# Shaping a minibinder against PqqD

On the bacterial protein PqqD, an exposed strand edge runs between a greasy patch formed by helices and a sheet face with both nonpolar and charged side chains. An 87-residue minibinder covers this surface, pairing its own strand with the edge, laying its N-terminal loop on the helices and resting its first and third helices on the sheet.

Target sequence: MNIMVKDKIDKSIVTKRKFRLKHGLITERIEGSLTVFNGENSEIITFNRTAEEIFRKIKSGWTVIQIARYLCRKYKASEEIMVEDIRELIRPLIDKKILL

Starting binder: SSFFGGGSSVNGVLFIPLDARAVAALAERLIERFPEPERRRATEESSRKLKEAARLTASKDPAARARGRKLMREVIESLERRLRELQ

Co-folded model of the target and the binder:
């Protein structure tokens, strides 16, 4: 398979996908940051305000493309760049099975 | 370039290995949801265990550090489980 074609297909699938949140996560705000405890992986995940906004919209059923379009209007940014930035932000969450 | 600055996809999300101070802050937030009669005991018990976990995670011995992280996990999971029972 051509690596460039596979990568483009993978990006398209993630961009339009609705994610679910792994069960058993414990979420609290600590010192102004959204903090998530993932007991299975023995780690703590912290989000800055912008990352928190994106994470909460994903939890509410927004797709990456919907979030990107919203943020592009709000901050007058390129949609393509915003989509890639959101994908890269959530990629480790997907890899660690925090977003399903 | 990246909207989140710095050009890194992980710029807004930080993954931190379990640390006794961060776990203590989380434990405190969970205990705040306990009924008043339960808070003192839960605080004393979690504080004792997290002091031991902090000692273990400061060790140069990898096995001791692993035990400390397991103890931190057990503290949080026990508090969450107890909170569910009290509701």
């Amino acid at each position: 398979m051509n690596i460039m074609v596979k990568d483009k297909i993978d990006k398209s699938i993630v961009t339009k996908r609705k994610f679910r949140l792994k069960h058993g996560l414990i979420t609290e705000r600590i010192e102004g940051s959204l903090t998530v405890f993932n007991g299975e992986n023995s780690e703590i995940i912290t989000f800055n305000r912008t990352a928190e906004e994106i994470f909460r919209k994903i939890k509410s059923g927004w797709t990456v493309i919907q979030i990107a379009r919203y943020l592009c209007r709000k901050y007058k940014a390129s949609e393509e760049i915003m989509v890639e930035d959101i994908r890269e932000l959530i990629r480790p969450l997907i890899d660690k099975k925090i977003l399903l | 370039s990246s909207f989140f600055g710095g050009g890194s996809s992980v710029n807004g999300v930080l993954f931190i290995p379990l640390d006794a101070r961060a776990v203590a802050a989380l434990a405190e937030r969970l205990i705040e949801r306990f009924p008043e009669p339960e808070r003192r005991r839960a605080t004393e018990e979690s504080s004792r265990k997290l002091k031991e976990a902090a000692r273990l995670t400061a060790s140069k011995d990898p096995a001791a550090r692993a035990r400390g992280r397991k103890l931190m996990r057990e503290v949080i999971e026990s508090l969450e489980r107890r909170l569910r029972e009290l509701q």

All structures and outcomes here are computed, not measured, with each effect found by comparing the scores of predicted interfaces. Every trial alters the parent sequence, meaning the best binder so far.

## The binder's strand and N-terminal loop

What happens with arginine in place of both Ser2 and Phe15 in the binder? The variant is predicted to bind worse. In the parent sequence, Ser2 hydrogen-bonds to the target's Asp85, and Phe15 lies against the target's Ile45, Pro92, Leu93 and Lys96. The variant has no reliable placement, perhaps because a charge suits that largely greasy site poorly.

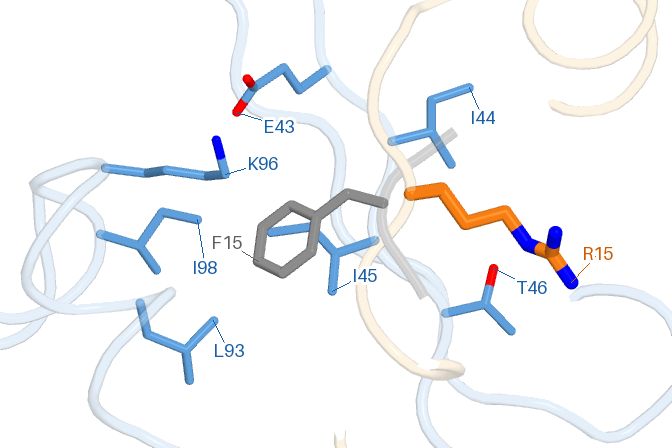
Arginine in place of Phe15 near the target's Ile45, Leu93 and Lys96, with the old side chain gray, the new one orange and target residues blue. The close-ups each come from a single predicted structure, whose polar contacts are dashed; the discussion ignores those that don't recur across predictions.

How does the binder fare with valine in place of Ile16 and glycine in place of Glu77? Computed binding goes down. Ile16 pairs through its backbone with the target's Ile44, while Glu77 only grazes the target's Gly39. Valine could pair equally well, and glycine may loosen the third helix, but the model is too uncertain to tell.

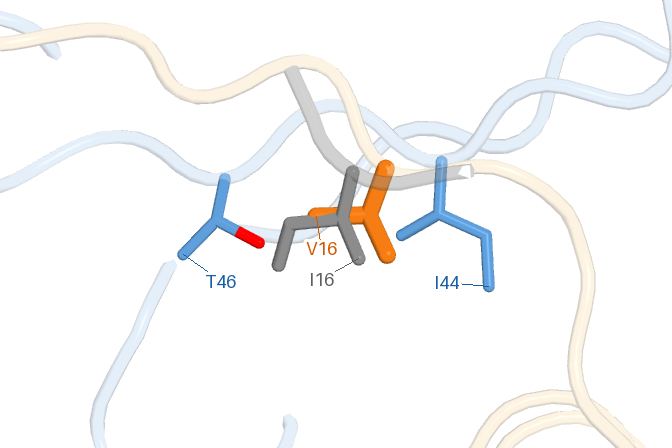
Valine in place of Ile16, beside the target's Ile44 and Thr46.

What about tyrosine in place of Phe3, with alanine in place of Glu77? This pair is expected to reduce affinity. Phe3 nestles against the target's Tyr75 and Met82, and its backbone bonds to the target's Asp85. An added hydroxyl may be awkward there, though no dependable complex emerges to show it.

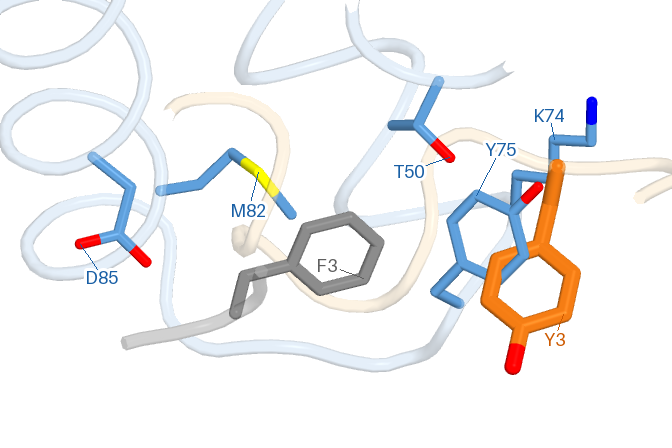
Tyrosine in place of Phe3, laid onto the parent's pose near the target's Tyr75, Met82 and Asp85.

## The binder's helices and the neighboring strand

Where does glutamate in place of Arg29 lead, alongside leucine in place of Glu77? The result is inferior by the score. The binder's Arg29 rests against the target's Glu28, so the change would bring like charges together. Repulsion is a plausible reason, although the variant's position is unresolved and Glu77 changes too.

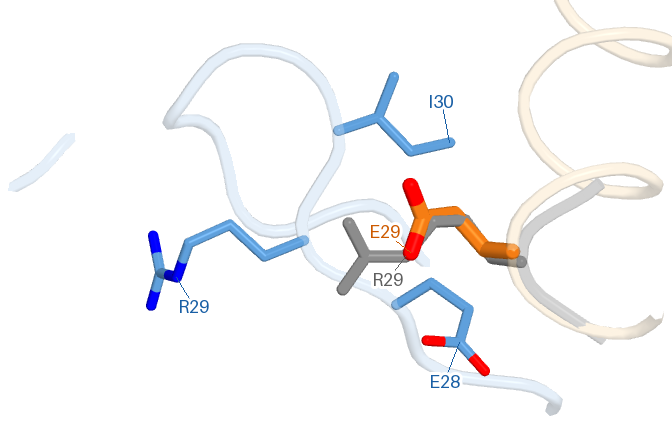
Glutamate in place of the binder's Arg29, with the target's Glu28, Arg29 and Ile30.

What follows from tyrosine in place of Arg73 and valine in place of Ile76, both in the third helix? Predicted binding weakens. Arg73 lies over the target's Gly39, and Ile76 meets the target's Phe37. A rigid ring and a shorter branch may fit these spots less well, but the binder is not placed with confidence.

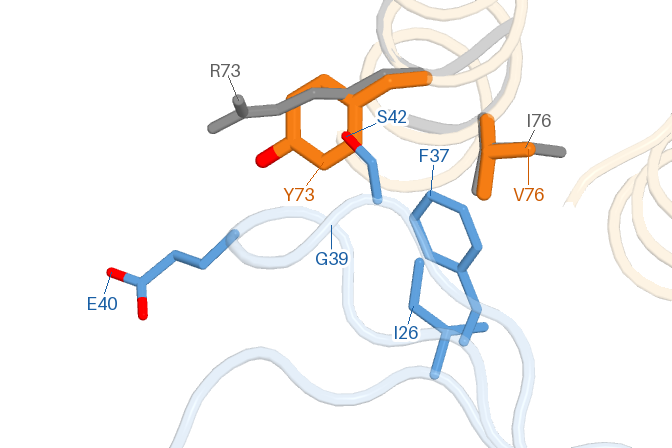
Tyrosine in place of Arg73 and valine in place of Ile76, laid onto the parent's pose near the target's Phe37 and Gly39.

And glutamate in place of Phe15, with phenylalanine in place of both Ala25 and Glu80? This binder is predicted to bind worse. Ala25 and Glu80 touch the target's Ile30 and Ile26 respectively, where rings might add either contact or crowding. No clear arrangement settles that, and Phe15's greasy site again receives a charge.

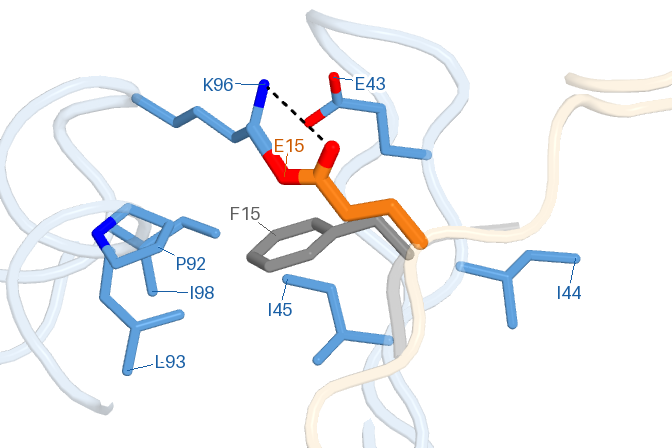
Glutamate in place of Phe15, near the target's Ile45, Pro92, Leu93 and Lys96.

How does the strand respond to methionine in place of Leu14 and asparagine in place of Phe15? Computed binding falls, and the docking becomes uncertain. Leu14 pairs with the target's Thr46 through backbone atoms, which methionine also has. Asparagine is small and polar, so it probably cannot cover the surface that Phe15 covers.

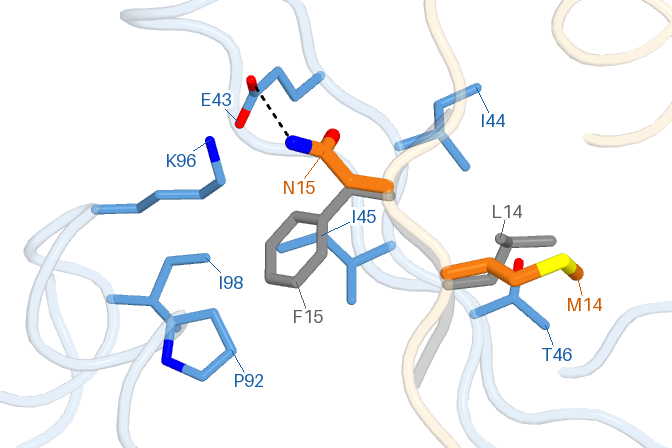
Methionine in place of Leu14 and asparagine in place of Phe15, with the target's Ile45, Thr46 and Pro92.

What if methionine in place of Leu14 comes with aspartate in place of Glu80? The combination is expected to enhance affinity and becomes the parent sequence. Met14 keeps the backbone bond to the target's Thr46, and Asp80 still touches the target's Ile26, so the contacts do not explain the gain. Methionine is evidently tolerated, which points to Asn15 as the previous trial's likely problem.

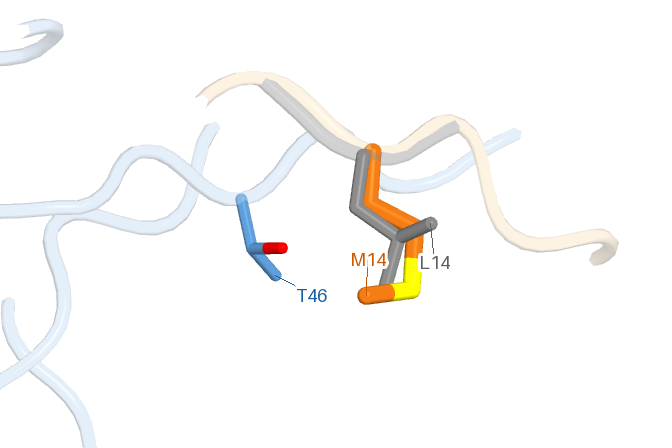
Methionine in place of Leu14, beside the target's Thr46.

## The loops and the margins of the interface

What comes of serine in place of Phe3 and leucine in place of Asp80? The variant is predicted to bind far worse, with no trustworthy pose. Phe3 now spans the target's Tyr75, Ala77, Met82 and Asp85, an area serine is too small to cover. That seems the likelier cause, though the change beside the target's Ile26 may contribute.

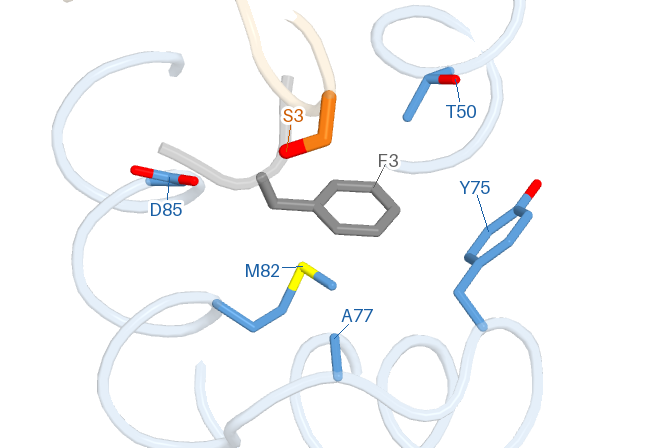
Serine in place of Phe3, laid onto the parent's pose near the target's Tyr75, Ala77, Met82 and Asp85.

How do glutamine in place of Met14 and lysine in place of Ala25 perform? Computed binding goes up, and both are carried forward. Gln14 preserves the pairing with the target's Thr46. Lys25 still touches the target's Ile30 and adds a salt bridge to the target's Glu31. Its carbon chain and charged tip suit these neighbors, which may account for the gain.

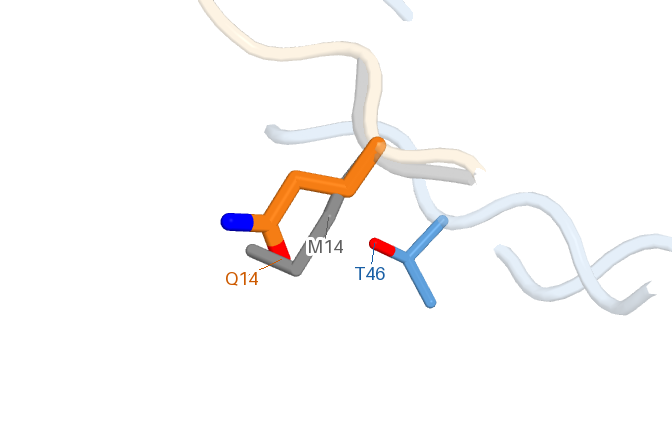
Glutamine in place of Met14, beside the target's Thr46.

What is the effect of arginine in place of Ser2 with glycine in place of Lys60? The pair is superior by the score and joins the parent sequence. Ser2 has no lasting contact by this stage, whereas Arg2 lies against the target's Ile81, and the binder's Ser1 now reaches the target's Asp85. Neither residue at binder position 60 has a stable contact. Arginine's acceptance here suggests that the first trial suffered from its change at Phe15.

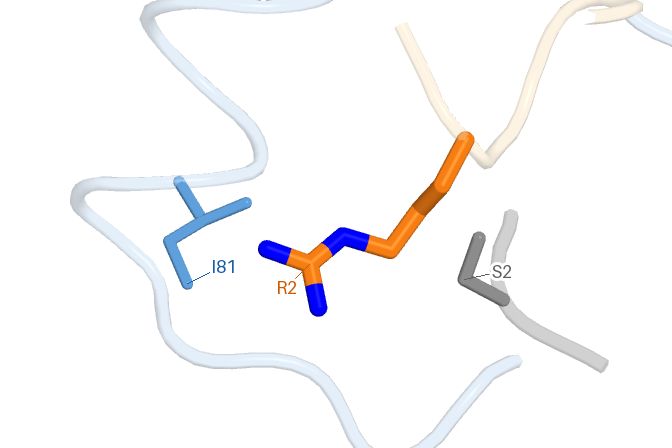
Arginine in place of Ser2 near the target's Ile81, with the old binder laid onto the new pose.

What about serine in place of Arg2, plus methionine in place of Val23? Together they are expected to reduce affinity. Val23 only brushes the target's Ile44, while Met23 settles against both that residue and the target's Phe37. However, Ser2 gives up the target's Ile81, and Ser1 leaves the target's Asp85. The N-terminal losses appear to outweigh the new packing.

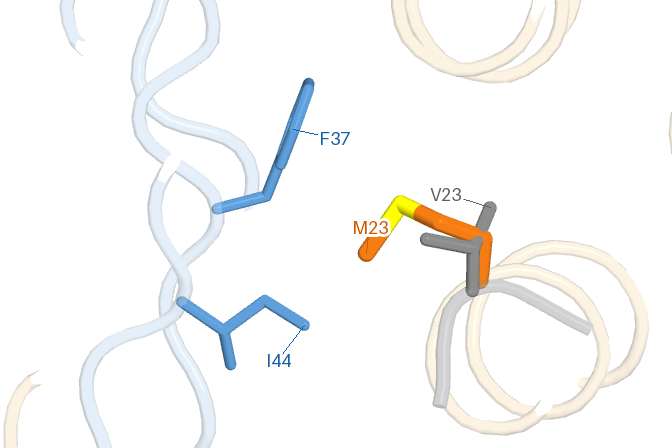
Methionine in place of Val23, near the target's Phe37 and Ile44.

How does methionine in place of Val23 fare with alanine in place of Val10 and tyrosine in place of Ile16? This design is predicted to bind better and becomes the parent sequence. Met23 again reaches the target's Phe37 and Ile44, now with Arg2 retained. Tyr16 keeps the backbone pairing and lays its ring on the target's Thr46. Binder position 10 has no persistent contact before or after. Broader packing probably helps, but no single change can claim the credit.

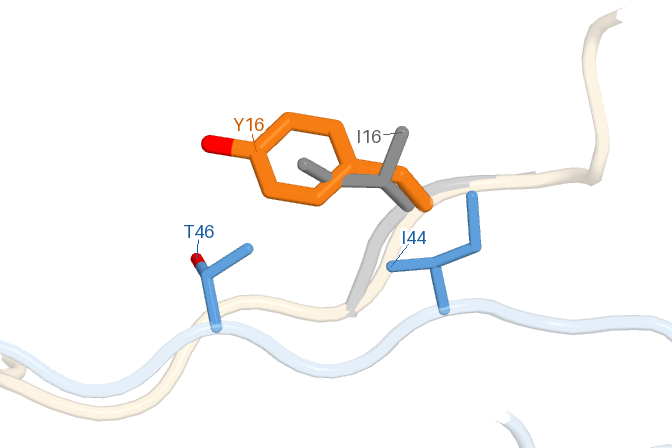
Tyrosine in place of Ile16, beside the target's Ile44 and Thr46.

## The strand pairing and the target's sheet face

What happens with isoleucine in place of Phe15, histidine in place of Arg73 and phenylalanine in place of Glu77? Computed binding drops sharply. Ile15 keeps the target's Glu43, Ile45 and Lys96 but misses Pro92 and Leu93. His73 trades a hydrogen bond to the target's Gly39 backbone for one to Ser42, and Phe77 gains packing on the target's Ile26 and Phe37. Smaller gains and losses occur elsewhere. Greasiness alone may not suffice at binder position 15, where the ring reaches further.

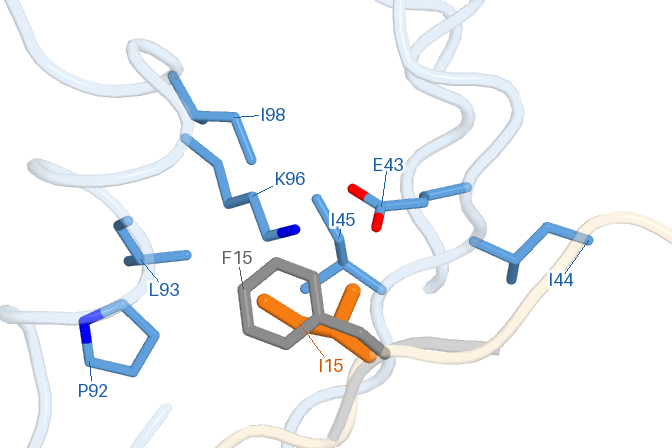
Isoleucine in place of Phe15, near the target's Ile45, Pro92, Leu93 and Lys96.

Where do leucine in place of Gln14, glutamate in place of Leu30 and glutamine in place of Arg73 leave the binder? It is far inferior by the score and cannot be placed reliably. Leucine served at position 14 in the starting binder, so suspicion falls on the others. Leu30 contacts the target's Ile26 and Glu28, unwelcoming neighbors for an acid, and glutamine may fall short of Arg73's bond to the target's Gly39.

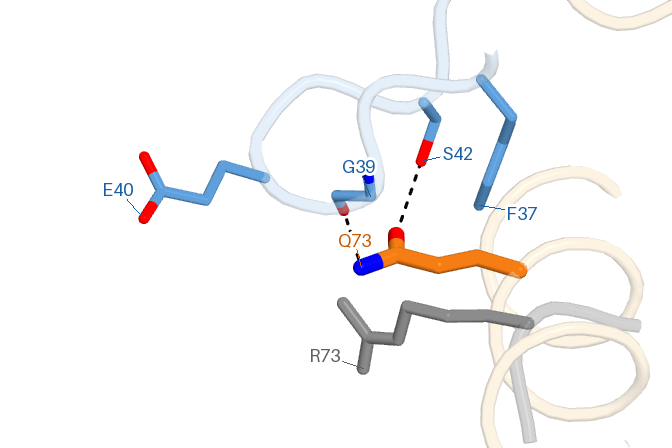
Glutamine in place of Arg73, near the target's Phe37, Gly39 and Ser42.

What results from isoleucine in place of Tyr16 and alanine in place of Lys25? Restoring these starting residues is expected to reduce affinity. The backbone bond to the target's Ile44 and the contact with its Ile30 survive, but the packing on its Thr46 and the salt bridge to its Glu31 disappear. Either loss could matter.

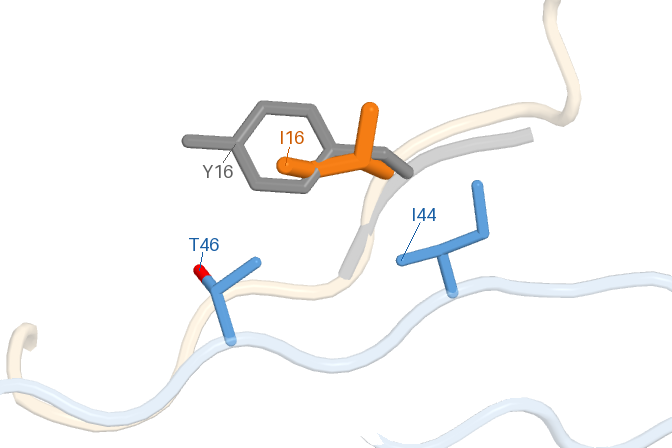
Isoleucine in place of Tyr16, beside the target's Ile44 and Thr46.

And lysine in place of Leu26, with glutamine in place of Arg29? The prediction is for much weaker binding, with no settled arrangement. Leu26 sits among the target's Glu28, Ile30 and Phe37, where lysine might bury a charge. The binder's Arg29 lies against the target's Glu28 and bonds to the backbone of the target's Arg29, and glutamine offers less reach and no positive charge.

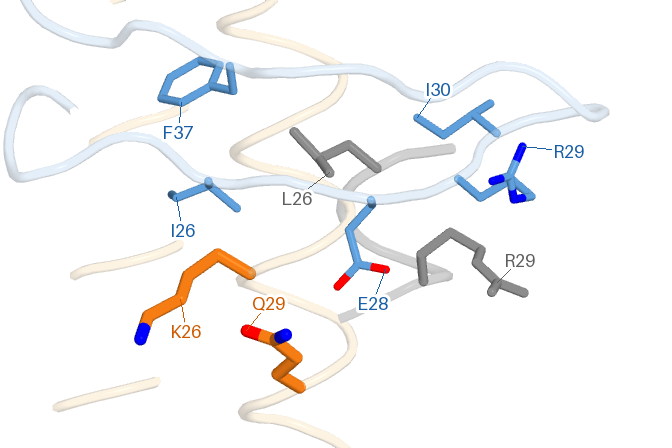
Lysine in place of Leu26 and glutamine in place of Arg29, laid onto the parent's pose near the target's Glu28, Ile30 and Phe37.

How does the strand take leucine in place of Val13 and lysine in place of Tyr16? Computed binding stays about level, and the parent sequence is kept. Leu13 adds the target's Leu93 to existing contacts with Phe47 and Leu89. Lys16 keeps its backbone bond but leans on the target's Ile44 instead of Thr46. The binder's Phe15, Leu18 and Leu30 each shed some contact, so gains and losses may cancel.

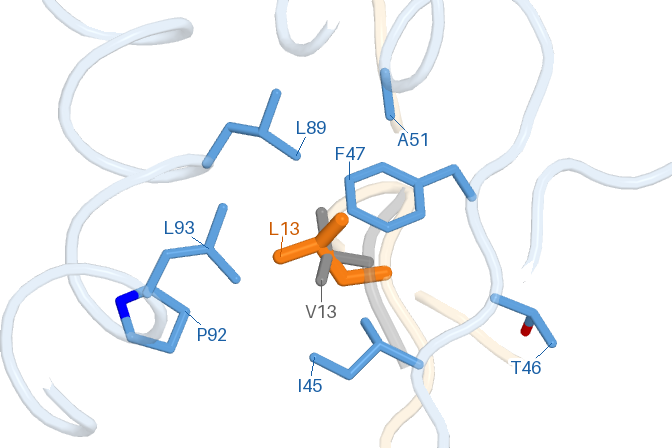
Leucine in place of Val13, near the target's Phe47, Leu89 and Leu93.

What do alanine in place of Leu18 and aspartate in place of Arg29 do? The variant is predicted to bind far worse, and its placement is doubtful. Leu18 fills the space by the target's Phe37, Ser42, Glu43 and Ile44, which alanine would leave partly empty. Aspartate would also face the target's acidic Glu28. The two effects cannot be separated.

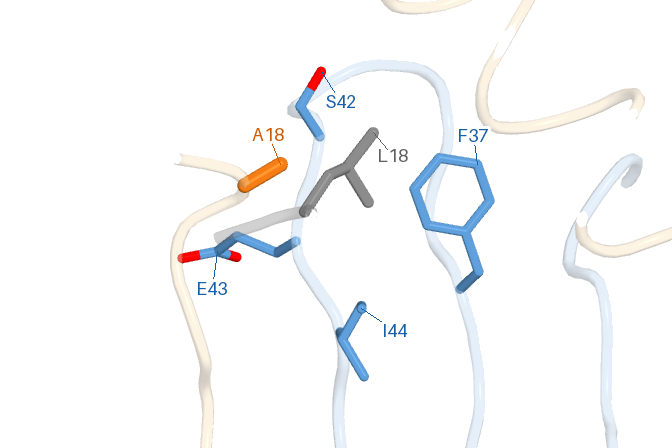
Alanine in place of Leu18, near the target's Phe37, Ser42, Glu43 and Ile44.

## The whole interface

The best design is the one that took up Ala10, Tyr16 and Met23, having already acquired Arg2, Gln14, Lys25, Gly60 and Asp80. It is predicted to bind far better than the starting binder, and its interface is modelled with confidence.

Final binder: SRFFGGGSSANGVQFYPLDARAMAKLAERLIERFPEPERRRATEESSRKLKEAARLTASGDPAARARGRKLMREVIESLDRRLRELQ

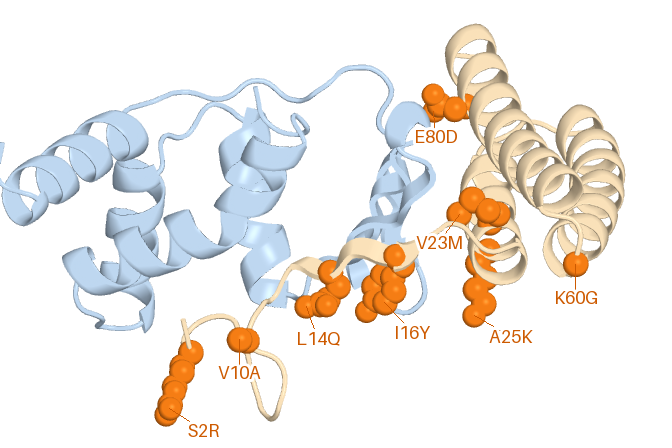
The whole final complex, with the target pale blue, the binder pale orange and side chains that differ from the start as orange spheres.

Because changes always came in groups, the lessons for single positions are inferences. The predictions favor a binder strand whose backbone pairs with the target's Ile44, Thr46 and Asn48, with some freedom of side chain at binder positions 14 and 16. They favor phenylalanine at binder position 15, over the target's Ile45, Pro92 and Leu93, and at position 3, against its Tyr75 and Met82. The binder's Phe4, never varied, covers the target's Thr50, Ile54, Ile86 and Leu89, while valine or leucine at binder position 13 meets its Phe47.

On the sheet, the predictions favor nonpolar bulk from the binder's Leu18, Met23, Leu26, Leu30 and Ile76, clustered around the target's Phe37 and nearby isoleucines. Long basic side chains suit the margins: the binder's Lys25 at the target's Glu31, Arg29 and Arg33 at its Glu28, Arg73 at its Gly39, and Arg2 at its Ile81. The changes they disfavor replace the rings at binder positions 3 and 15, shrink or charge the nonpolar cluster, or put an acid opposite the target's Glu28.